User: What surface does this 90-residue minibinder cover on its target, a phosphoribosyltransferase from the TACK group?

Target, possibly one domain of the protein: MVGAKFIALTWDEIDEMLNKIAERVKESGFKPDVILGISKGGIIPAAILSDRLGVDSDIIGVRYYKNIGRVMRRPEILQHVSIELRGKRVLVIDDVADTGHSLQLVMRYVRKRGAEKVMTCTLHYKPWAIIKPDYFLTETKAWIIYPWEINETVESIAKSLERRRLGEGEIKKELRRMEVPERIVREILHLIGKTPQS

Starting binder: GRLYDYDEVEDYVSYVVTTAGRAFYEKYEEPSAEMVGLFDAFKAYSFAALDAASEEAGGLFSEEDFDDLEDELRDAADEFFRRAEEVANR

The predicted pose of the binder on its target:
């Protein structure tokens, strides 16, 4: 959290970004037969892109565990696709390629199910991710706040600041230094004000 | 003992690369293009090392095969951070 900056997206900005992605897919000549959204962050992007490209969509649910060195807890598919993938050209979409681990897992899954071709797509890409999506709009190190995760983000930031045991004035300064949007600042302060300070 | 398939070892390599990458971008707020190039090279090397190790092991990694790859990646990560610091101090 220290040194972090935030980018918050509105629904209008999401719409514009997905229009641009749809145009890039069309311009590239890639014609997907199906769009797969990675749950949860890819669900809404997949539905919108499905409409823009005129291509059916499906959802794939994944669970990823935090690993410690070689002691690996394998990521797993929690919800399998319902659409037959054999021989299909598949476009996989998520909101952001943060680590790229979910994209890697889904690409393996889709290939093992006999897809003809798999391409990947996100709105944002983090420079440390293991996979650079075939389509993305913005590379950033910033924390991205999507409109479908506002409450989760508010809770996460509030918990991080509470561990630092700062006064309200200090919290405001920190949130502004981090460039947290004012509407979210108000939500964080409200949530922290309900929690007793130790 | 225990055998590891390609996917399990690839997941480990991915963990090493993303852990190193996150630490790098946390330490250097505005890394130079040369420093970013060093990280990109470390990433590429790490996955190339995985593929080479997989070919040598016949697609299934023993504990010893995994130990060797782990050591190689640790050395590569140490070298990457050493080189990045040198560039940062120029």
């Amino acid at each position: 959290m220290v040194g972090a900056k935030f980018i918050a997206l509105t629904w209008d900005e999401i719409d514009e970004m997905l229009n641009k992605i749809a145009e890039r897919v069309k311009e590239s000549g890639f014609k997907p037969d199906v769009i797969l959204g990675i749950s949860k962050g890819g669900i809404i992007p997949a539905a919108i892109l499905s409409d823009r490209l005129g291509v059916d969509s499906d959802i794939i649910g994944v669970r990823y565990y935090k690993n410690i060195g070689r002691v690996m807890r394998r990521p797993e598919i929690l919800q399998h696709v319902s659409i037959e993938l054999r021989g299909k050209r598949v476009l996989v979409i998520d909101d952001v390629a943060d680590t790229g681990h979910s994209l890697q897992l889904v690409m393996r899954y889709v290939r093992k199910r006999g897809a003809e071709k798999v391409m990947t797509c996100t709105l944002h890409y983090k420079p440390w991710a293991i996979i650079k999506p075939d389509y993305f709009l913005t590379e950033t190190k910033a924390w991205i706040i999507y409109p479908w995760e506002i409450n989760e983000t508010v809770e996460s930031i509030a918990k991080s600041l509470e561990r630092r045991r700062l006064g309200e004035g200090e919290i405001k300064k920190e949130l502004r230094r981090m460039e947290v949007p004012e509407r979210i600042v108000r939500e964080i302060l409200h949530l922290i004000g309900k929690t007793p300070q130790s | 003992g225990r055998l590891y398939d390609y996917d399990e070892v690839e997941d480990y390599v991915s963990y090493v690369v993303t852990t190193a990458g996150r630490a790098f971008y946390e330490k250097y707020e505005e890394p130079s293009a040369e420093m970013v190039g060093l990280f990109d090279a470390f990433k590429a090397y790490s996955f190339a090392a995985l593929d080479a190790a997989s070919e040598e092991a016949g697609g299934l990694f023993s504990e010893e095969d995994f130990d060797d790859l782990e050591d190689e990646l640790r050395d590569a990560a140490d070298e990457f951070f050493r080189r990045a610091e040198e560039v940062a101090n120029r």

Reply: It covers mostly loops, plus one face of a helix. The target offers a basic region, with Arg70, Arg74, Arg108 and Lys112, and a nonpolar patch made of Pro127, Trp128 and Ile130. All structures and outcomes here are predicted, with no binding measured.

User: With the starting binder as the baseline, what does Tyr25Arg do?

Reply: Tyr25, in the binder's first helix, rests against the target's Pro127, Trp128 and Lys141. Computed binding goes down sharply. The mutant has no reliable bound arrangement, so its contacts are unknown. An aromatic ring probably suits the proline and tryptophan better than a flexible, positive side chain near a lysine.

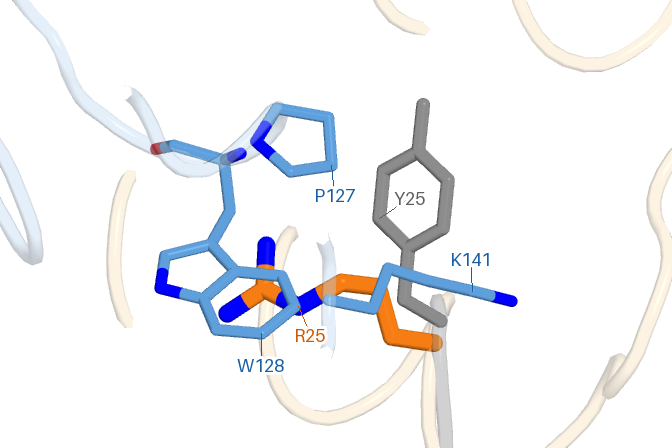
Tyr25Arg is overlaid on the earlier design's pose, with the old side chain gray, the new one orange, and target Pro127, Trp128 and Lys141 blue. In every panel, a dashed line is a polar contact in that particular model; the text counts only contacts that most of the models share.

User: What about Ser14Tyr?

Reply: Ser14, also in the first helix, hydrogen-bonds to target Gln104 and touches Ile130. The swap is computed to be unfavorable. Tyrosine keeps both contacts and adds target His101, but contacts shift elsewhere: some form, while binder Glu8, Glu10 and Tyr12 each lose packing. Replacing the small serine may disturb how the helix sits.

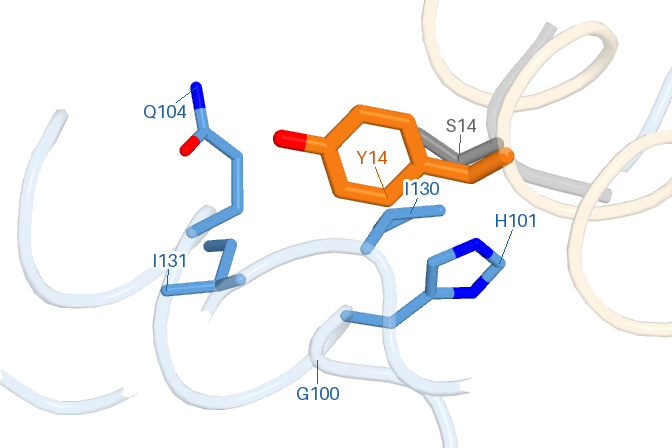
Ser14Tyr is shown with target His101, Gln104 and Ile130.

User: How does Lys43Trp fare?

Reply: From the binder's second helix, Lys43 hydrogen-bonds to the backbone of target Ala129. This mutant is computed to be strongly unfavorable, and it cannot be placed on the target with confidence. A rigid indole plausibly cannot stand in for a slender chain reaching toward a backbone carbonyl.

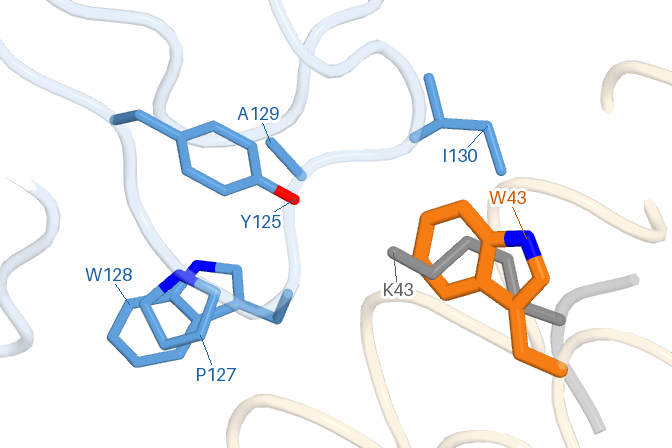
Lys43Trp appears beside target Tyr125, Trp128, Ala129 and Ile130.

User: And Glu29Asp?

Reply: Glu29 lies in a binder loop and makes a backbone hydrogen bond with target Lys141. Computed binding is essentially unchanged, so the baseline stays. Aspartate keeps that bond and adds a salt bridge to the same lysine, perhaps worth little because water competes for both charges.

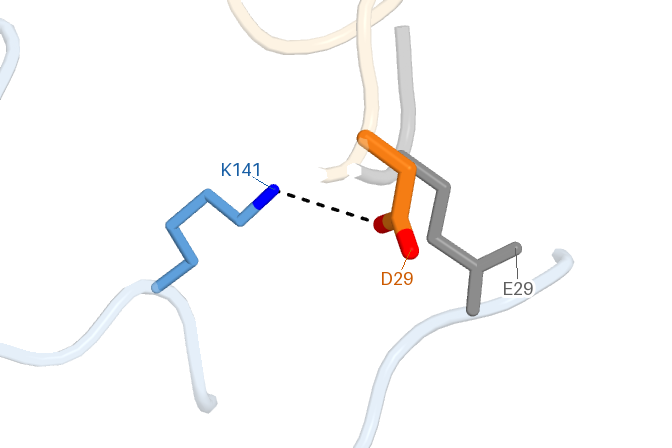
Glu29Asp is drawn with target Lys141.

User: What happens with Glu10Lys?

Reply: Glu10, in the first helix, lies against target Gln104 and forms a salt bridge with Arg108. Computed binding goes down. Lysine only grazes Gln104, the bridge is gone, and binder Thr18 loses its hydrogen bond to target His101. A positive charge is probably unwelcome beside the arginine.

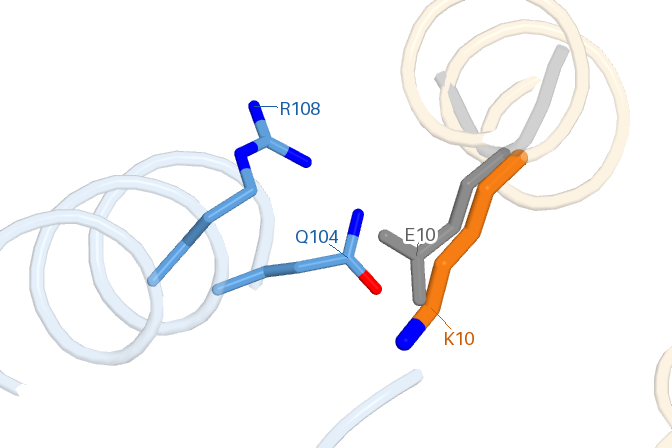
Glu10Lys is shown with target Gln104 and Arg108.

User: And Glu10Gln?

Reply: This replaces the same glutamate, with its contacts to target Gln104 and Arg108. The swap is computed to be favorable, and the mutant becomes the baseline. Glutamine still lies against Gln104 and now hydrogen-bonds to Arg108. A neutral amide may keep the polar link while easing repulsion from the binder's nearby Asp7 and Asp11.

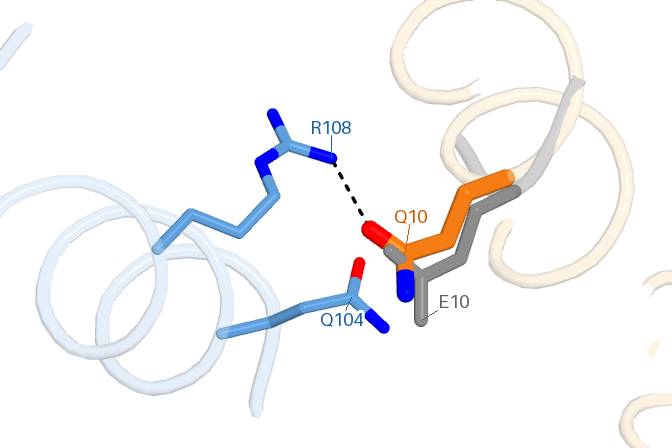
Glu10Gln is shown with target Gln104 and Arg108.

User: On that baseline, what does Ser14Val do?

Reply: The serine bonds to target Gln104 and touches Ile130. With valine, computed binding goes down steeply. The new side chain meets target His101 and Ile130 but cannot make the hydrogen bond. Binder Asp11 also takes over from Asp5 in pairing with target Arg74, which again suggests a disturbed fit along the helix.

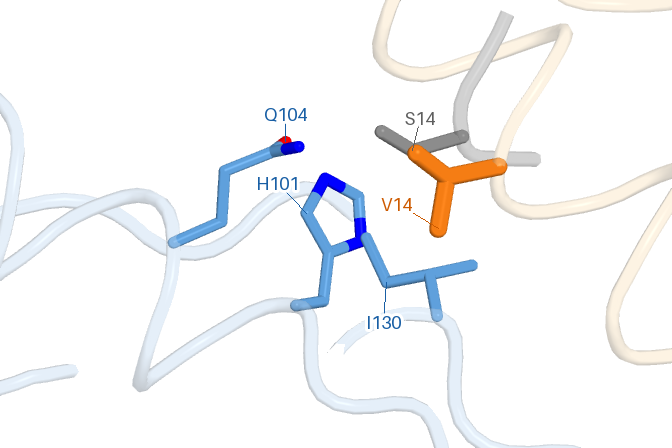
Ser14Val appears with target His101, Gln104 and Ile130.

User: What about Ser14Asn?

Reply: The starting point is again serine's contact with target Gln104 and Ile130. The swap is computed to be very unfavorable. Asparagine preserves both, including the hydrogen bond, and adds target His101, while binder Glu8 loses its salt bridge to target Arg74. The bond alone therefore seems insufficient, and serine's particular fit may matter. The contacts don't explain why the much larger tyrosine costs less.

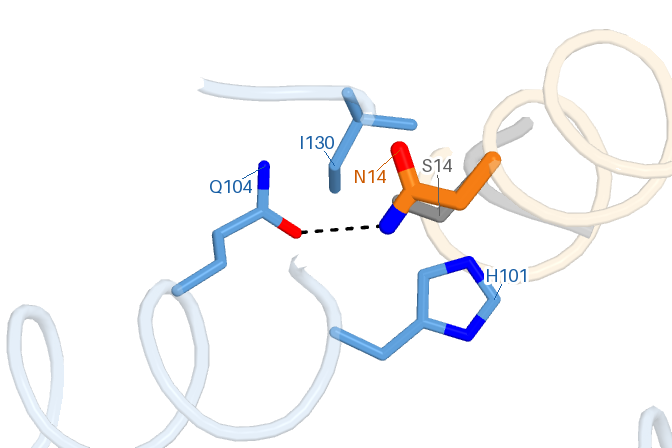
Ser14Asn is drawn among target His101, Gln104 and Ile130.

User: How does Asp7Tyr turn out?

Reply: Asp7, early in the first helix, forms salt bridges with target Arg108 and Lys112. For this mutant, computed binding goes down. Tyrosine leans on Arg108 but makes neither bridge, and binder Glu8 and Thr18 lose polar contacts too. This basic spot likely calls for a negative charge.

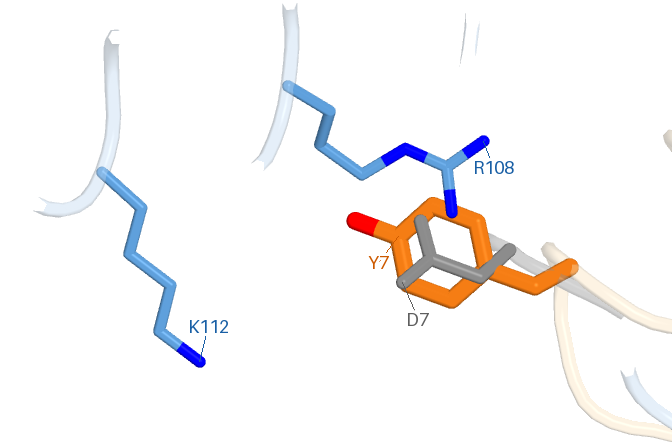
Asp7Tyr is shown beside target Arg108 and Lys112.

User: What does Ser14Leu + Lys43Trp do?

Reply: In the baseline, Ser14 bonds to target Gln104, Lys43 bonds to the backbone of target Ala129, and both touch Ile130. The pair is computed to be highly unfavorable. No trustworthy complex emerges. Lys43Trp alone has a similar effect on the starting binder, so leucine's share cannot be judged.

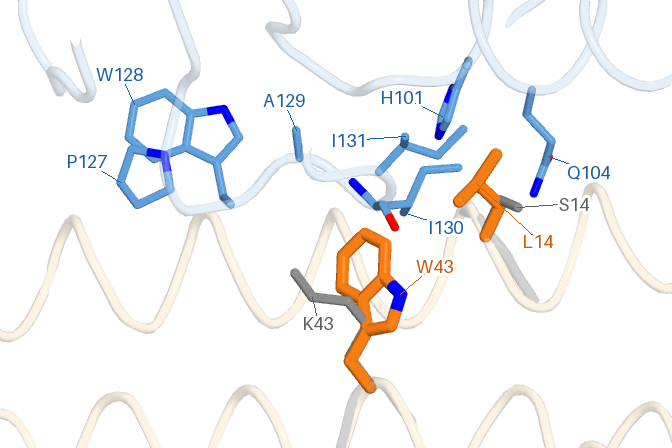
Ser14Leu + Lys43Trp is overlaid on the earlier design's pose, near target Gln104, Trp128, Ala129 and Ile130.

User: And Tyr15Asp + Met35Gln?

Reply: Tyr15, in the first helix, only brushes target Asn67 and His101, while Met35, in the second, has no lasting target contact. Computed binding goes up, and both swaps join the baseline. Asp15 hydrogen-bonds to target Tyr64 and Asn67, including the latter's backbone, and lies against Lys66. Binder Thr19 gains a bond to that lysine, and binder Tyr4 meets target Met72. Gln35 stays out of steady contact. A compact acceptor fitting this polar loop is a plausible reason, but neither swap is tested alone, so the gain belongs to the pair.

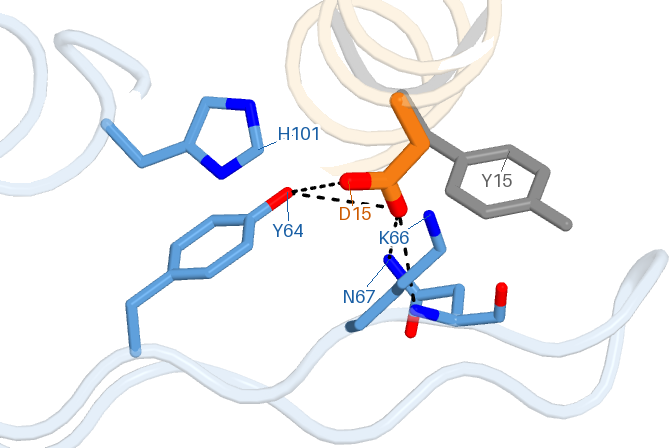
Tyr15Asp appears with target Tyr64, Lys66, Asn67 and His101.

User: What happens with Gln10Glu?

Reply: Gln10 touches target Gln104 and hydrogen-bonds to Arg108. Restoring glutamate is computed to be unfavorable, so glutamine stays. The salt bridge to Arg108 returns, but binder Thr19 loses its bond to target Lys66, and binder Lys43 parts from target Ile130. The amide is now preferred in two backgrounds, suggesting that a salt bridge need not beat a neutral hydrogen bond.

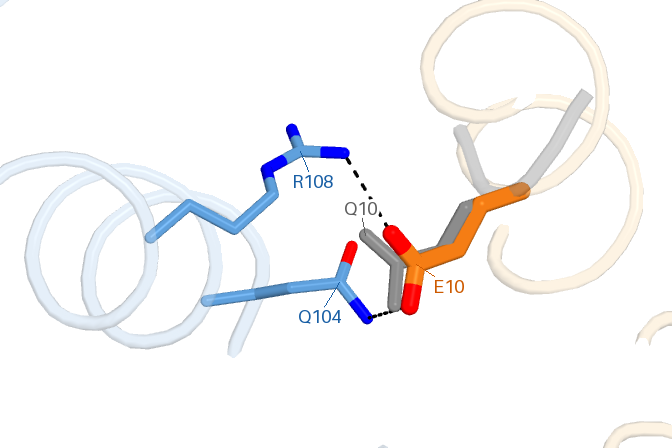
Gln10Glu is drawn with target Gln104 and Arg108.

User: How does Phe39Trp fare?

Reply: Phe39, in the second helix, sits against target Trp128. The mutant is computed to be favorable and becomes the baseline. Tryptophan keeps that packing and hydrogen-bonds to the backbone of target Pro127, although binder Asp7 loses a backbone bond with target Arg108. The indole NH probably helps by supplying a donor that phenylalanine lacks.

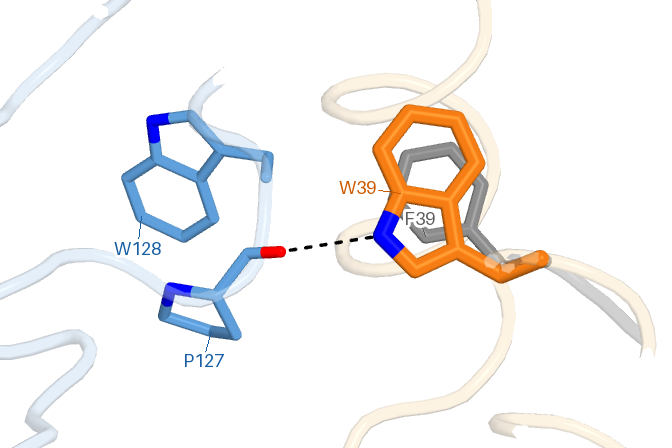
Phe39Trp is shown beside target Pro127 and Trp128.

User: What about Thr18Tyr?

Reply: Thr18, in the first helix, touches target Thr99 and hydrogen-bonds to His101. Computed binding goes up, and the swap is carried forward. Tyrosine spans target Thr99, His101 and Trp128, and binder Lys43 gains a bond to target Tyr125. The broader packing may outweigh the losses: the His101 bond, binder Arg22's salt bridge to target Asp98, and binder Tyr25's contact with target Lys141.

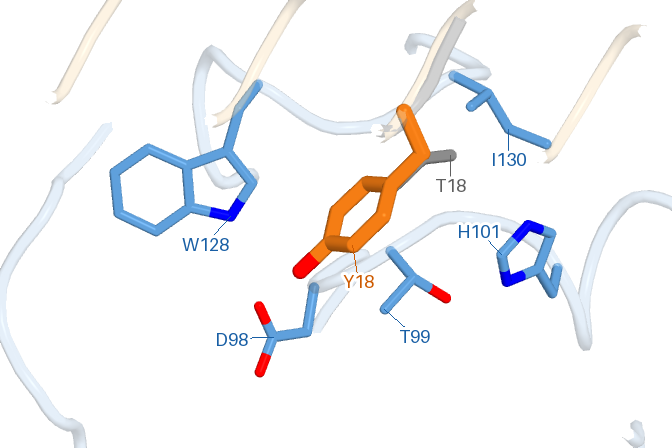
Thr18Tyr appears among target Asp98, Thr99, His101 and Trp128.

User: And Arg2Ala?

Reply: Arg2, in the binder's opening loop, makes only glancing contact with target Met72. The swap is computed to be about neutral and is not kept. Alanine has no persistent target contact, so this position probably contributes little.

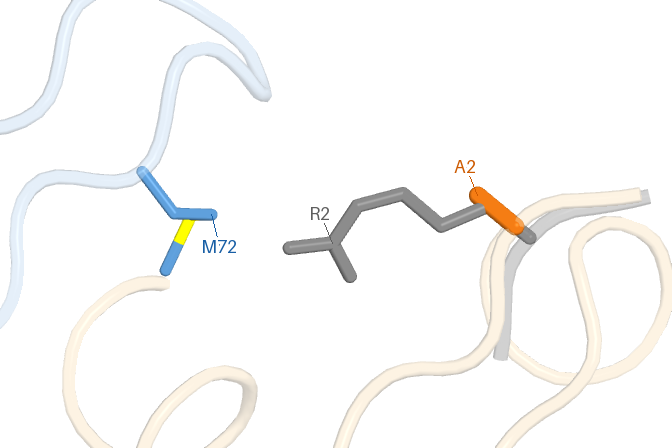
Arg2Ala is drawn with target Met72.

User: Which design comes out best overall?

Reply: The one carrying Glu10Gln + Tyr15Asp + Thr18Tyr + Met35Gln + Phe39Trp. Its computed binding is far above the starting binder's, and its interface is predicted with confidence.

Final binder: GRLYDYDEVQDYVSDVVYTAGRAFYEKYEEPSAEQVGLWDAFKAYSFAALDAASEEAGGLFSEEDFDDLEDELRDAADEFFRRAEEVANR

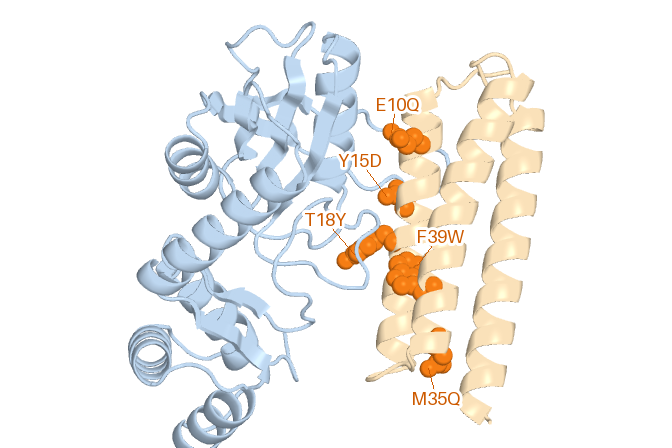
The whole final complex has the target in pale blue and the binder in pale orange, with side chains that differ from the start as orange spheres.

User: So what does this target want from a binder?

Reply: The predictions favor aromatic rings around target Trp128, supplied by binder Tyr18, Tyr25 and Trp39, with the last also bonding to the target's backbone. They favor serine at binder position 14 and lysine at 43, both hydrogen-bonding near the nonpolar patch. Facing target Arg108, they prefer an acid at position 7 but a neutral amide at 10. Binder Asp15 appears to suit the target's Tyr64 and Asn67, though it is only assessed together with Gln35.

Other modelled contacts remain untested. Binder Val17 and Phe47 cover target Ile130, binder Asp5 and Glu8 pair with target Arg74, and binder Glu63, Asp67 and Glu70 surround target Arg70.

In the binder, the predictions argue against arginine at 25, tryptophan at 43, lysine at 10, tyrosine at 7, and tyrosine, valine or asparagine at 14. They also caution against assuming that an extra salt bridge is a gain.